Student: What surface does this minibinder cover on its target, a cupin domain protein from Actinomycetes?

Tutor: It lies across several strands and their neighboring loops. The structures are modelled, so every effect on binding is a prediction, not a measurement.

Student: The target sequence is: MSFTPGHFTGAVEAKTLAAPTRESTLTVYAVTFAAGARTHWHTHPKGQGLYVTDGVALVHIEGQAPQHLAEGESIWIDAGQWHWHGATPERAMTHVAYQQAADDLSTICWQEAVTPTTYSHATKENH

The 94-residue starting binder is: SVEENRKFAKKVMKIFRKVLKNKMTLEEALKKFQEMLKNAKGKQKEILEDIIDYFEKLIKDGGWKDFSDVTDEKDRRDIIAFMLRVALRLQFLQ

Folding the sequences together gives this model.
Amino acid sequence: MSFTPGHFTGAVEAKTLAAPTRESTLTVYAVTFAAGARTHWHTHPKGQGLYVTDGVALVHIEGQAPQHLAEGESIWIDAGQWHWHGATPERAMTHVAYQQAADDLSTICWQEAVTPTTYSHATKENH
Amino acid sequence: SVEENRKFAKKVMKIFRKVLKNKMTLEEALKKFQEMLKNAKGKQKEILEDIIDYFEKLIKDGGWKDFSDVTDEKDRRDIIAFMLRVALRLQFLQ
């Protein structure tokens, strides 16, 4: 699956595991981020779940402290919350992403790239 | 380019939403997609060819003029699911 440059910083590959059908609007991807790669800021109309299968995911929801998710950990991001996620500077990361598509064809809203400063802040482990 | 793909995606989704809202017939949508195909390249061309093939089947096999003619709930869900799958492909273009 090819990537559109306007949604990611760095190299990202995705494999579709489930796509909308007559019976379900669920979409599921396995997404691999190269070291340092991440999404732009975005929202999902019905929220998004992430489950880390390899590496460490950085997840930053607007208005909250950045989080580090280890292999086997998950997070739910509510509809309308601006967020980004990606790999650490040192290691690639793979997570499963799962979200419902909206029946009215509303789509993911994308904004700017995550700046190096915002990214660097998220890589630090604060308590 | 990213801007060209964004404009393409917006145009496709606008047409889909008009069809779902019965503001555009299936034949009108098909004609618009066919016009877009004339200058399309690469992934945009592939997506348009799939859309055109699908809309031709809706008109010929389904016999429908617009979305309101599609009264069977499963048929309506099939059409929406197709449009959602195209929307996902468009996201990966941007």
């Amino acid at each position: 699956m090819s990537f559109t440059p306007g949604h990611f910083t760095g190299a990202v590959e995705a494999k579709t595991l489930a796509a909308p059908t007559r019976e379900s609007t669920l979409t599921v991807y396995a997404v691999t981020f190269a070291a340092g790669a991440r999404t732009h800021w975005h929202t999902h109309p019905k929220g998004q779940g992430l489950y880390v299968t390899d590496g460490v995911a950085l997840v930053h929801i607007e208005g909250q402290a950045p989080q580090h998710l280890a292999e086997g950990e998950s997070i739910w991001i509510d509809a309308g919350q601006w967020h980004w996620h990606g790999a650490t500077p040192e290691r690639a990361m793979t997570h499963v992403a799962y979200q419902q598509a909206a029946d009215d064809l509303s789509t993911i809203c994308w904004q700017e790239a995550v700046t190096p400063t915002t990214y660097s802040h998220a890589t630090k482990e604060n308590h | 380019s990213v801007e060209e793909n964004r404009k393409f995606a917006k145009k496709v989704m606008k047409i889909f939403r008009k069809v779902l809202k019965n503001k555009m017939t299936l034949e009108e949508a098909l004609k618009k997609f066919q016009e877009m195909l004339k200058n399309a390249k690469g992934k945009q061309k592939e997506i348009l060819e799939d859309i055109i093939d699908y809309f031709e089947k809706l008109i010929k096999d389904g016999g429908w003029k617009d979305f309101s003619d599609v009264t069977d709930e499963k048929d309506r869900r099939d059409i929406i699911a197709f449009m959602l799958r195209v929307a996902l492909r468009l996201q990966f273009l941007q």

What does L84F/R85I do in the binder's fourth helix?

Tutor: It ranks worse, with no reliable pose. Binder Leu84 originally nestles among target Pro20, Thr25, Ala101 and Leu105, while binder Arg85 hydrogen-bonds to the Pro20 backbone. Phenylalanine may crowd that site, and isoleucine's side chain cannot donate the bond.

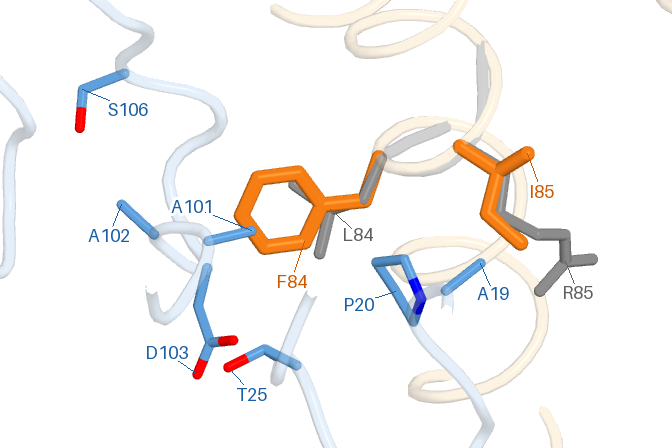
L84F/R85I is overlaid on the earlier pose near target Pro20 and Ala101, with old side chains gray, new ones orange and target residues blue. The close-ups each come from a single predicted structure, whose polar contacts are dashed; the discussion ignores those that don't recur across predictions.

Student: And R6E/K74N?

Tutor: This candidate ranks better and becomes the running best. In the binder's first helix, Glu6 grazes target His7, where arginine had no steady contact. Binder Asn74 still rests against target Arg22 but loses a backbone hydrogen bond. These contacts don't clearly explain the gain.

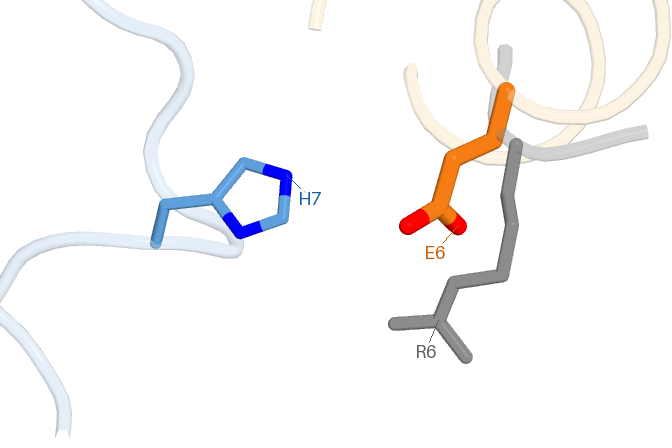
R6E is shown beside target His7.

Student: What about adding R77P/R85Y?

Tutor: It is predicted to bind far worse, and its placement is uncertain. Binder Arg77 lay against target Arg22, and binder Arg85 bonded to target Pro20. Proline probably disturbs the helix, and tyrosine may not reproduce arginine's bond.

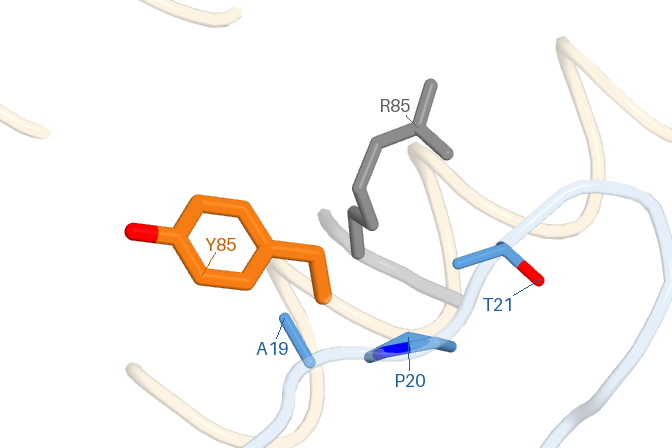
R85Y appears with target Ala19, Pro20 and Thr21.

Student: How does L20I/L88V fare?

Tutor: The modelled interface improves, and both mutations carry forward. Binder Ile20 keeps the contact with target Leu105 and adds neighboring Asp104, while binder Val88 still meets target Tyr29. The reshaped hydrophobic side chains may fit more comfortably, though neither is tested alone.

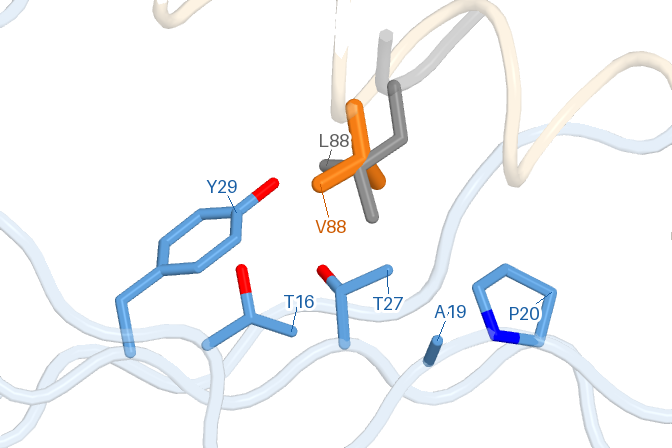
L88V is drawn near target Thr16, Thr27 and Tyr29.

Student: Does R17K/L93V change anything?

Tutor: It ranks about the same, so the running best stays. Binder Lys17 touches target Leu105 without arginine's hydrogen bond, and binder Val93 only brushes target Thr4, losing a backbone bond. Neither bond seems essential here.

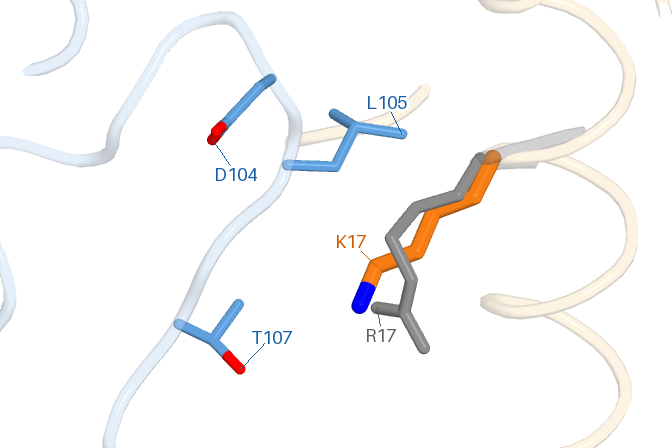
R17K is shown with target Asp104, Leu105 and Thr107.

Student: What happens with M13Y/A81W/Q94S?

Tutor: It underperforms badly in silico, without a dependable pose. Binder Met13, Ala81 and Gln94 contacted target Leu105, Thr21 and Ser2, respectively. Tryptophan may not fit where alanine sat against the loop, but the other mutations could contribute.

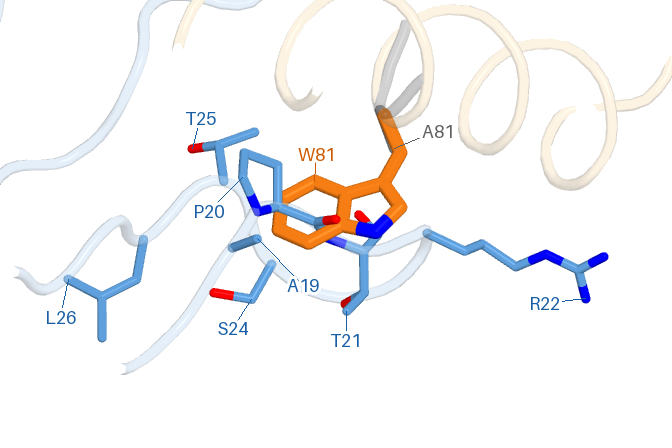
A81W is overlaid on the earlier pose near target Pro20, Thr21 and Arg22.

Student: And L84F/F92K?

Tutor: That ranks far worse and cannot be placed with confidence. Besides possible crowding at binder position 84, it removes the Phe92 ring that lay against target Phe3, Ala14 and Tyr29. A charged lysine probably suits that largely nonpolar patch poorly.

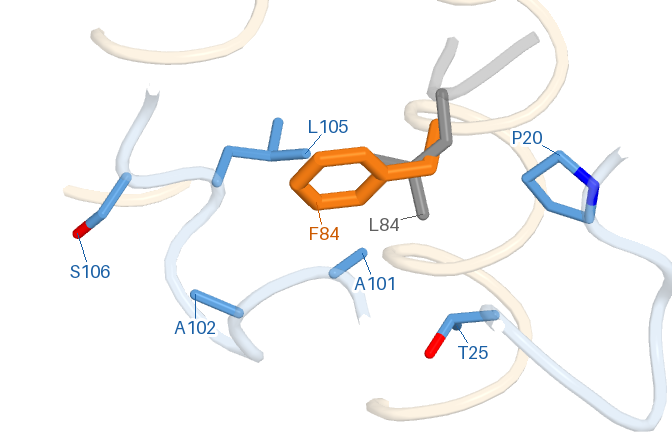
L84F appears among target Pro20, Thr25, Ala101 and Leu105.

Student: How about V2E/E6R/N74E?

Tutor: It is predicted to bind worse. Binder Glu2 retains the contact with target Pro5, and binder Glu74 gains a salt bridge to target Arg22, but binder Arg6 only skims target His7, where glutamate packs in the running best. An added salt bridge doesn't guarantee a net gain.

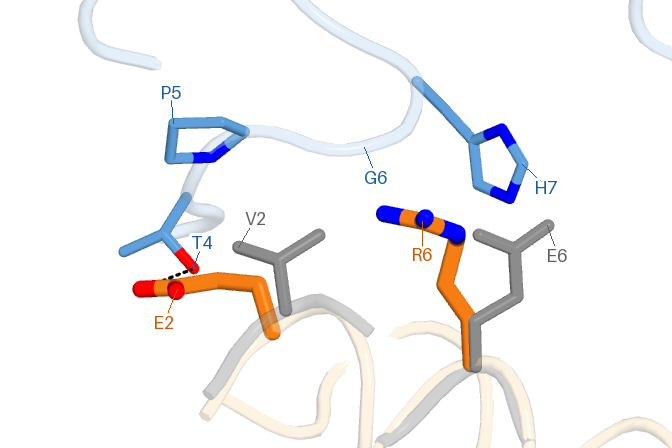
V2E/E6R is shown along target Thr4 through His7.

Student: What does A87G/L93Y do?

Tutor: It outperforms the running best in silico and replaces it. Binder position 87 has no steady target contact before or after, and binder Tyr93 loses leucine's backbone bond to target Thr4 without gaining a partner. The contacts leave this improvement unexplained.

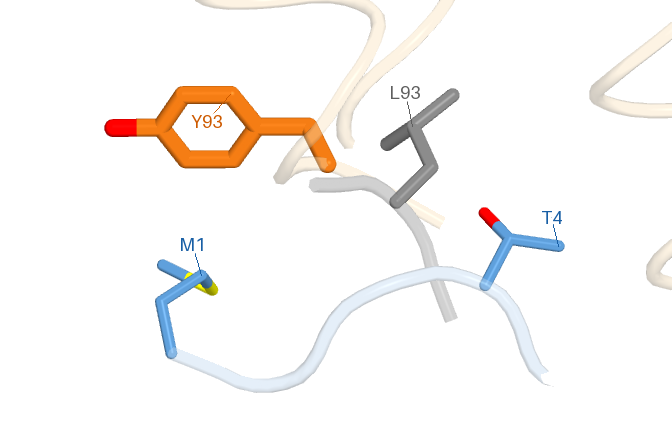
L93Y is drawn with target Met1 and Thr4.

Student: And R77M/D78K?

Tutor: The modelled interface deteriorates sharply, leaving no trustworthy pose. Both binder positions engaged target Arg22, Asp78 through a salt bridge. Lysine reverses that charge and probably repels the arginine, although losing binder Arg77 may also matter.

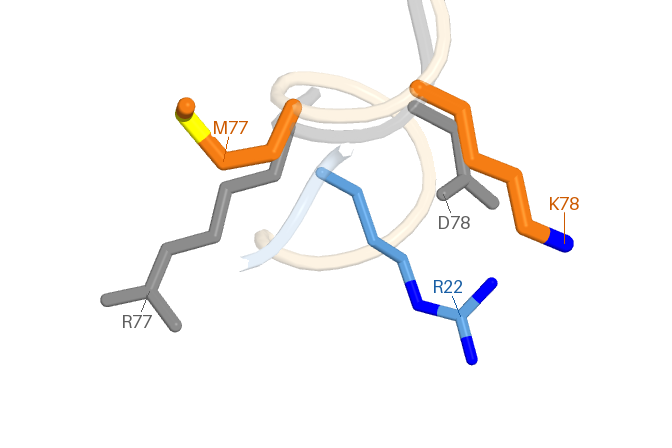
R77M/D78K appears beside target Arg22.

Student: What comes of L84M/V88F/F92L?

Tutor: This candidate ranks far worse, with its position unresolved. Binder Val88 lightly touched target Thr16, Pro20, Thr27 and Tyr29, and phenylalanine may need more room than they allow. The packing of binder Leu84 and Phe92 is also at stake, so staying hydrophobic is apparently not enough.

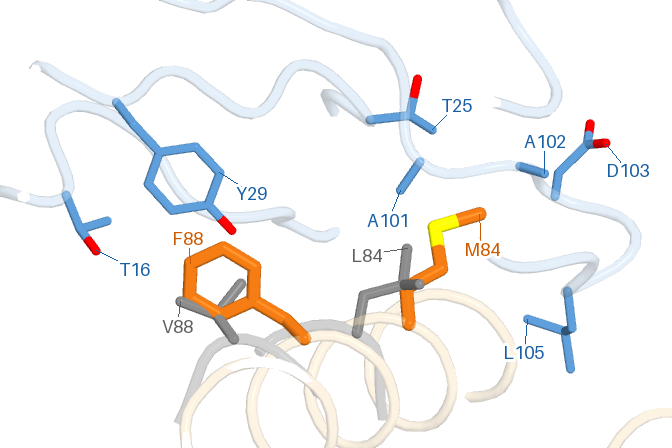
L84M/V88F is shown near target Thr16, Tyr29, Ala101 and Leu105.

Student: What about E6R/N74D/F92M?

Tutor: It underperforms in silico. Binder Arg6 keeps a hydrogen bond to target His7, and binder Asp74 adds a salt bridge to target Arg22. However, binder Met92 loses the contact with target Phe3, and that missing aromatic packing may outweigh the bridge.

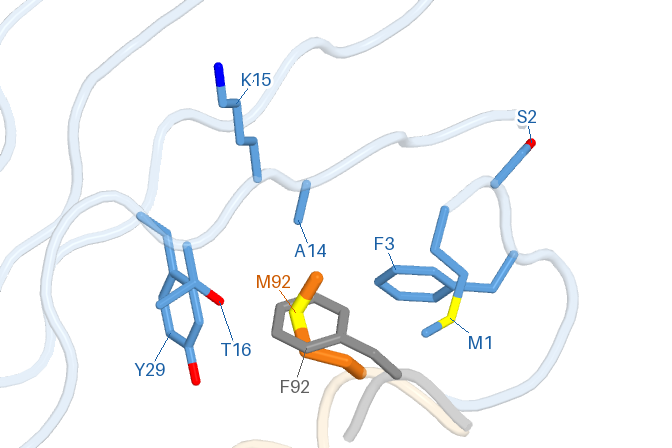
F92M is drawn with target Phe3, Ala14 and Tyr29.

Student: And M13V/V88I/F92I?

Tutor: Predicted binding is far worse. Binder Ile92 leaves phenylalanine's patch and merely grazes target Thr107 and Ile108, while binder Val13 hardly reaches target Leu105. Binder Ile88 settles against target Ala19 and Pro20, but binder Arg85 stops packing on that proline. Together these suggest a shifted pose that the new contacts fail to compensate for.

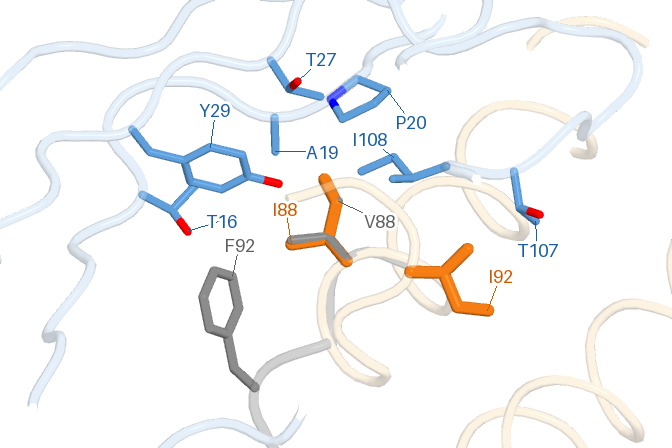
V88I/F92I is shown with the old binder overlaid on the new pose, near target Pro20, Tyr29 and Ile108.

Student: What is the effect of V2A/N74A?

Tutor: The modelled interface deteriorates. Binder Val2 lies against target Pro5, whereas Ala2 only brushes target Gly6. Binder Ala74 still meets target Arg22, though without asparagine's polar group. Alanine may be too short to cover the proline, but either mutation could be responsible.

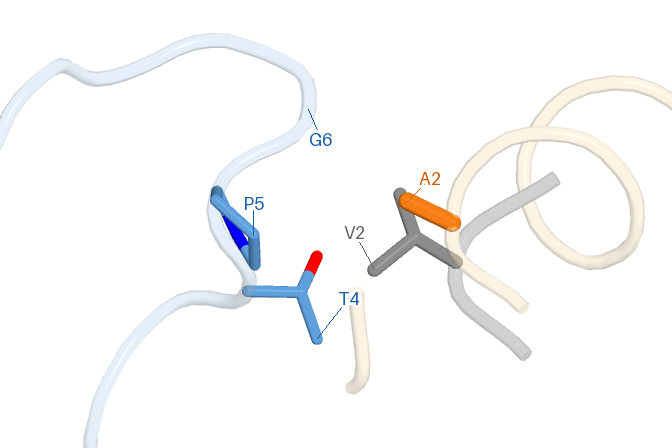
V2A appears beside target Thr4, Pro5 and Gly6.

Student: How does K41R/L84Q/Q94L fare?

Tutor: It ranks far better and becomes the running best. Binder Gln84 keeps target Pro20 and Ala101, gives up Thr25 and Leu105, and hydrogen-bonds to the Ala102 backbone, which leucine's side chain cannot do. Binder Leu94 rests on target Thr107 and makes a backbone bond to target Trp110, while binder Arg41, in a loop, has no steady contact. Elsewhere, binder Val88 gains packing on target Thr16 and Ala19, binder Glu6 switches its bond from target His7 to Gly6, and binder Phe92 leaves target Met1 and Tyr29. The bonds at 84 and 94 plausibly help, but their effects aren't separated.

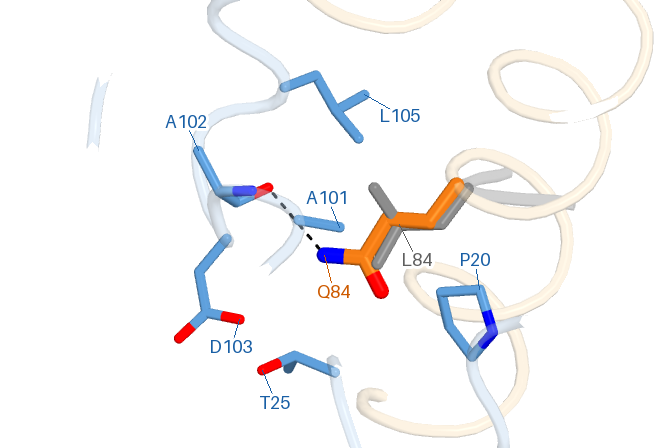
L84Q is shown among target Pro20, Ala101, Ala102 and Leu105.

Student: And V2E/D78E/Q84L?

Tutor: This candidate is predicted to bind worse. Binder Leu84 regains target Thr25 and Leu105 but forfeits the bond to Ala102. Binder Glu78 only skims target Arg22, losing aspartate's salt bridge despite having the same charge. Binder Glu2 trades target Pro5 for packing and a hydrogen bond with Thr4, and binder Glu6 loses its bond to target Gly6. The lost polar contacts probably outweigh the gains.

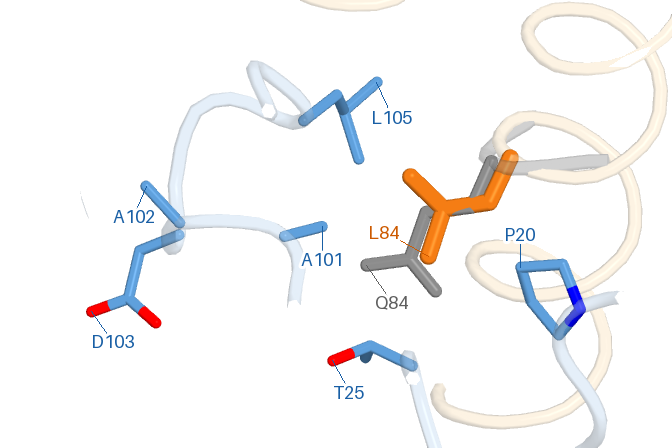
Q84L is drawn with target Thr25, Ala101, Ala102 and Leu105.

Student: What does F92V/Y93W do?

Tutor: It ranks worse. In the running best, binder Phe92 sits among target Phe3, Pro5, Phe8, Val12 and Ala14, whereas valine meets only target Tyr29. Binder Trp93 just grazes target Phe3, against which tyrosine packs. Valine is probably too small to fill the nonpolar patch, and new contacts elsewhere, including a backbone bond from binder Leu94 to target Gly6, don't appear to make up for it.

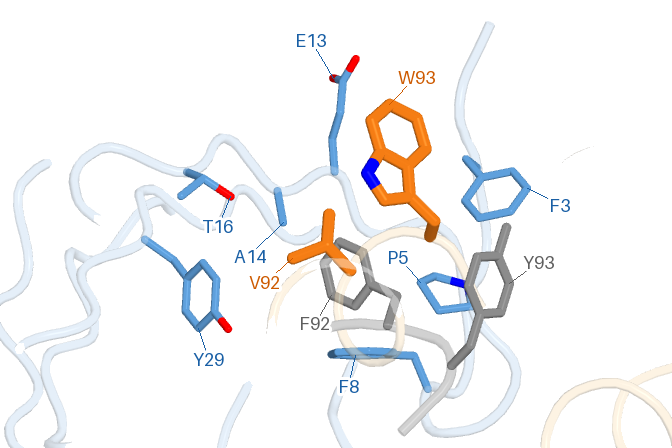
F92V/Y93W appears near target Phe3, Pro5, Phe8, Ala14 and Tyr29.

Student: Which design is best overall?

Tutor: The one carrying R6E/L20I/K41R/K74N/L84Q/A87G/L88V/L93Y/Q94L. It ranks far better than the start, and its interface is predicted with confidence. Its sequence is: SVEENEKFAKKVMKIFRKVIKNKMTLEEALKKFQEMLKNARGKQKEILEDIIDYFEKLIKDGGWKDFSDVTDENDRRDIIAFMQRVGVRLQFYL

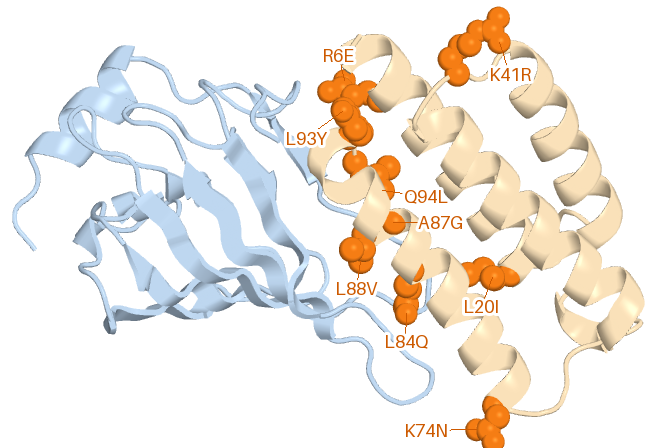
The whole final complex is shown with the target pale blue, the binder pale orange and the side chains that differ from the start as orange spheres.

Student: So what does this target want from a binder?

Tutor: The predictions favor an interface carried mainly by the binder's fourth helix, though mutations come in groups, so each preference is an inference. They favor phenylalanine at binder position 92 for the nonpolar patch around target Phe3 and Ala14, a compact valine at 88 against the strands, and a small residue at 81 beside target Thr21.

Along the target's loops, they favor well-placed polar groups: binder Gln84 and Arg85 bond to the backbones of target Ala102 and Pro20, while binder Asp78 and Arg77 form salt bridges with target Arg22 and Asp103. Hydrophobic side chains complete the interface, with binder Val2 on target Pro5, binder Ile20 and Met83 on target Leu105, and binder Leu94 on target Thr107.

In the binder, the predictions argue against bulky rings at 81, 84 or 88, proline at 77, a longer or positive side chain at 78, and replacing Arg85 or Phe92.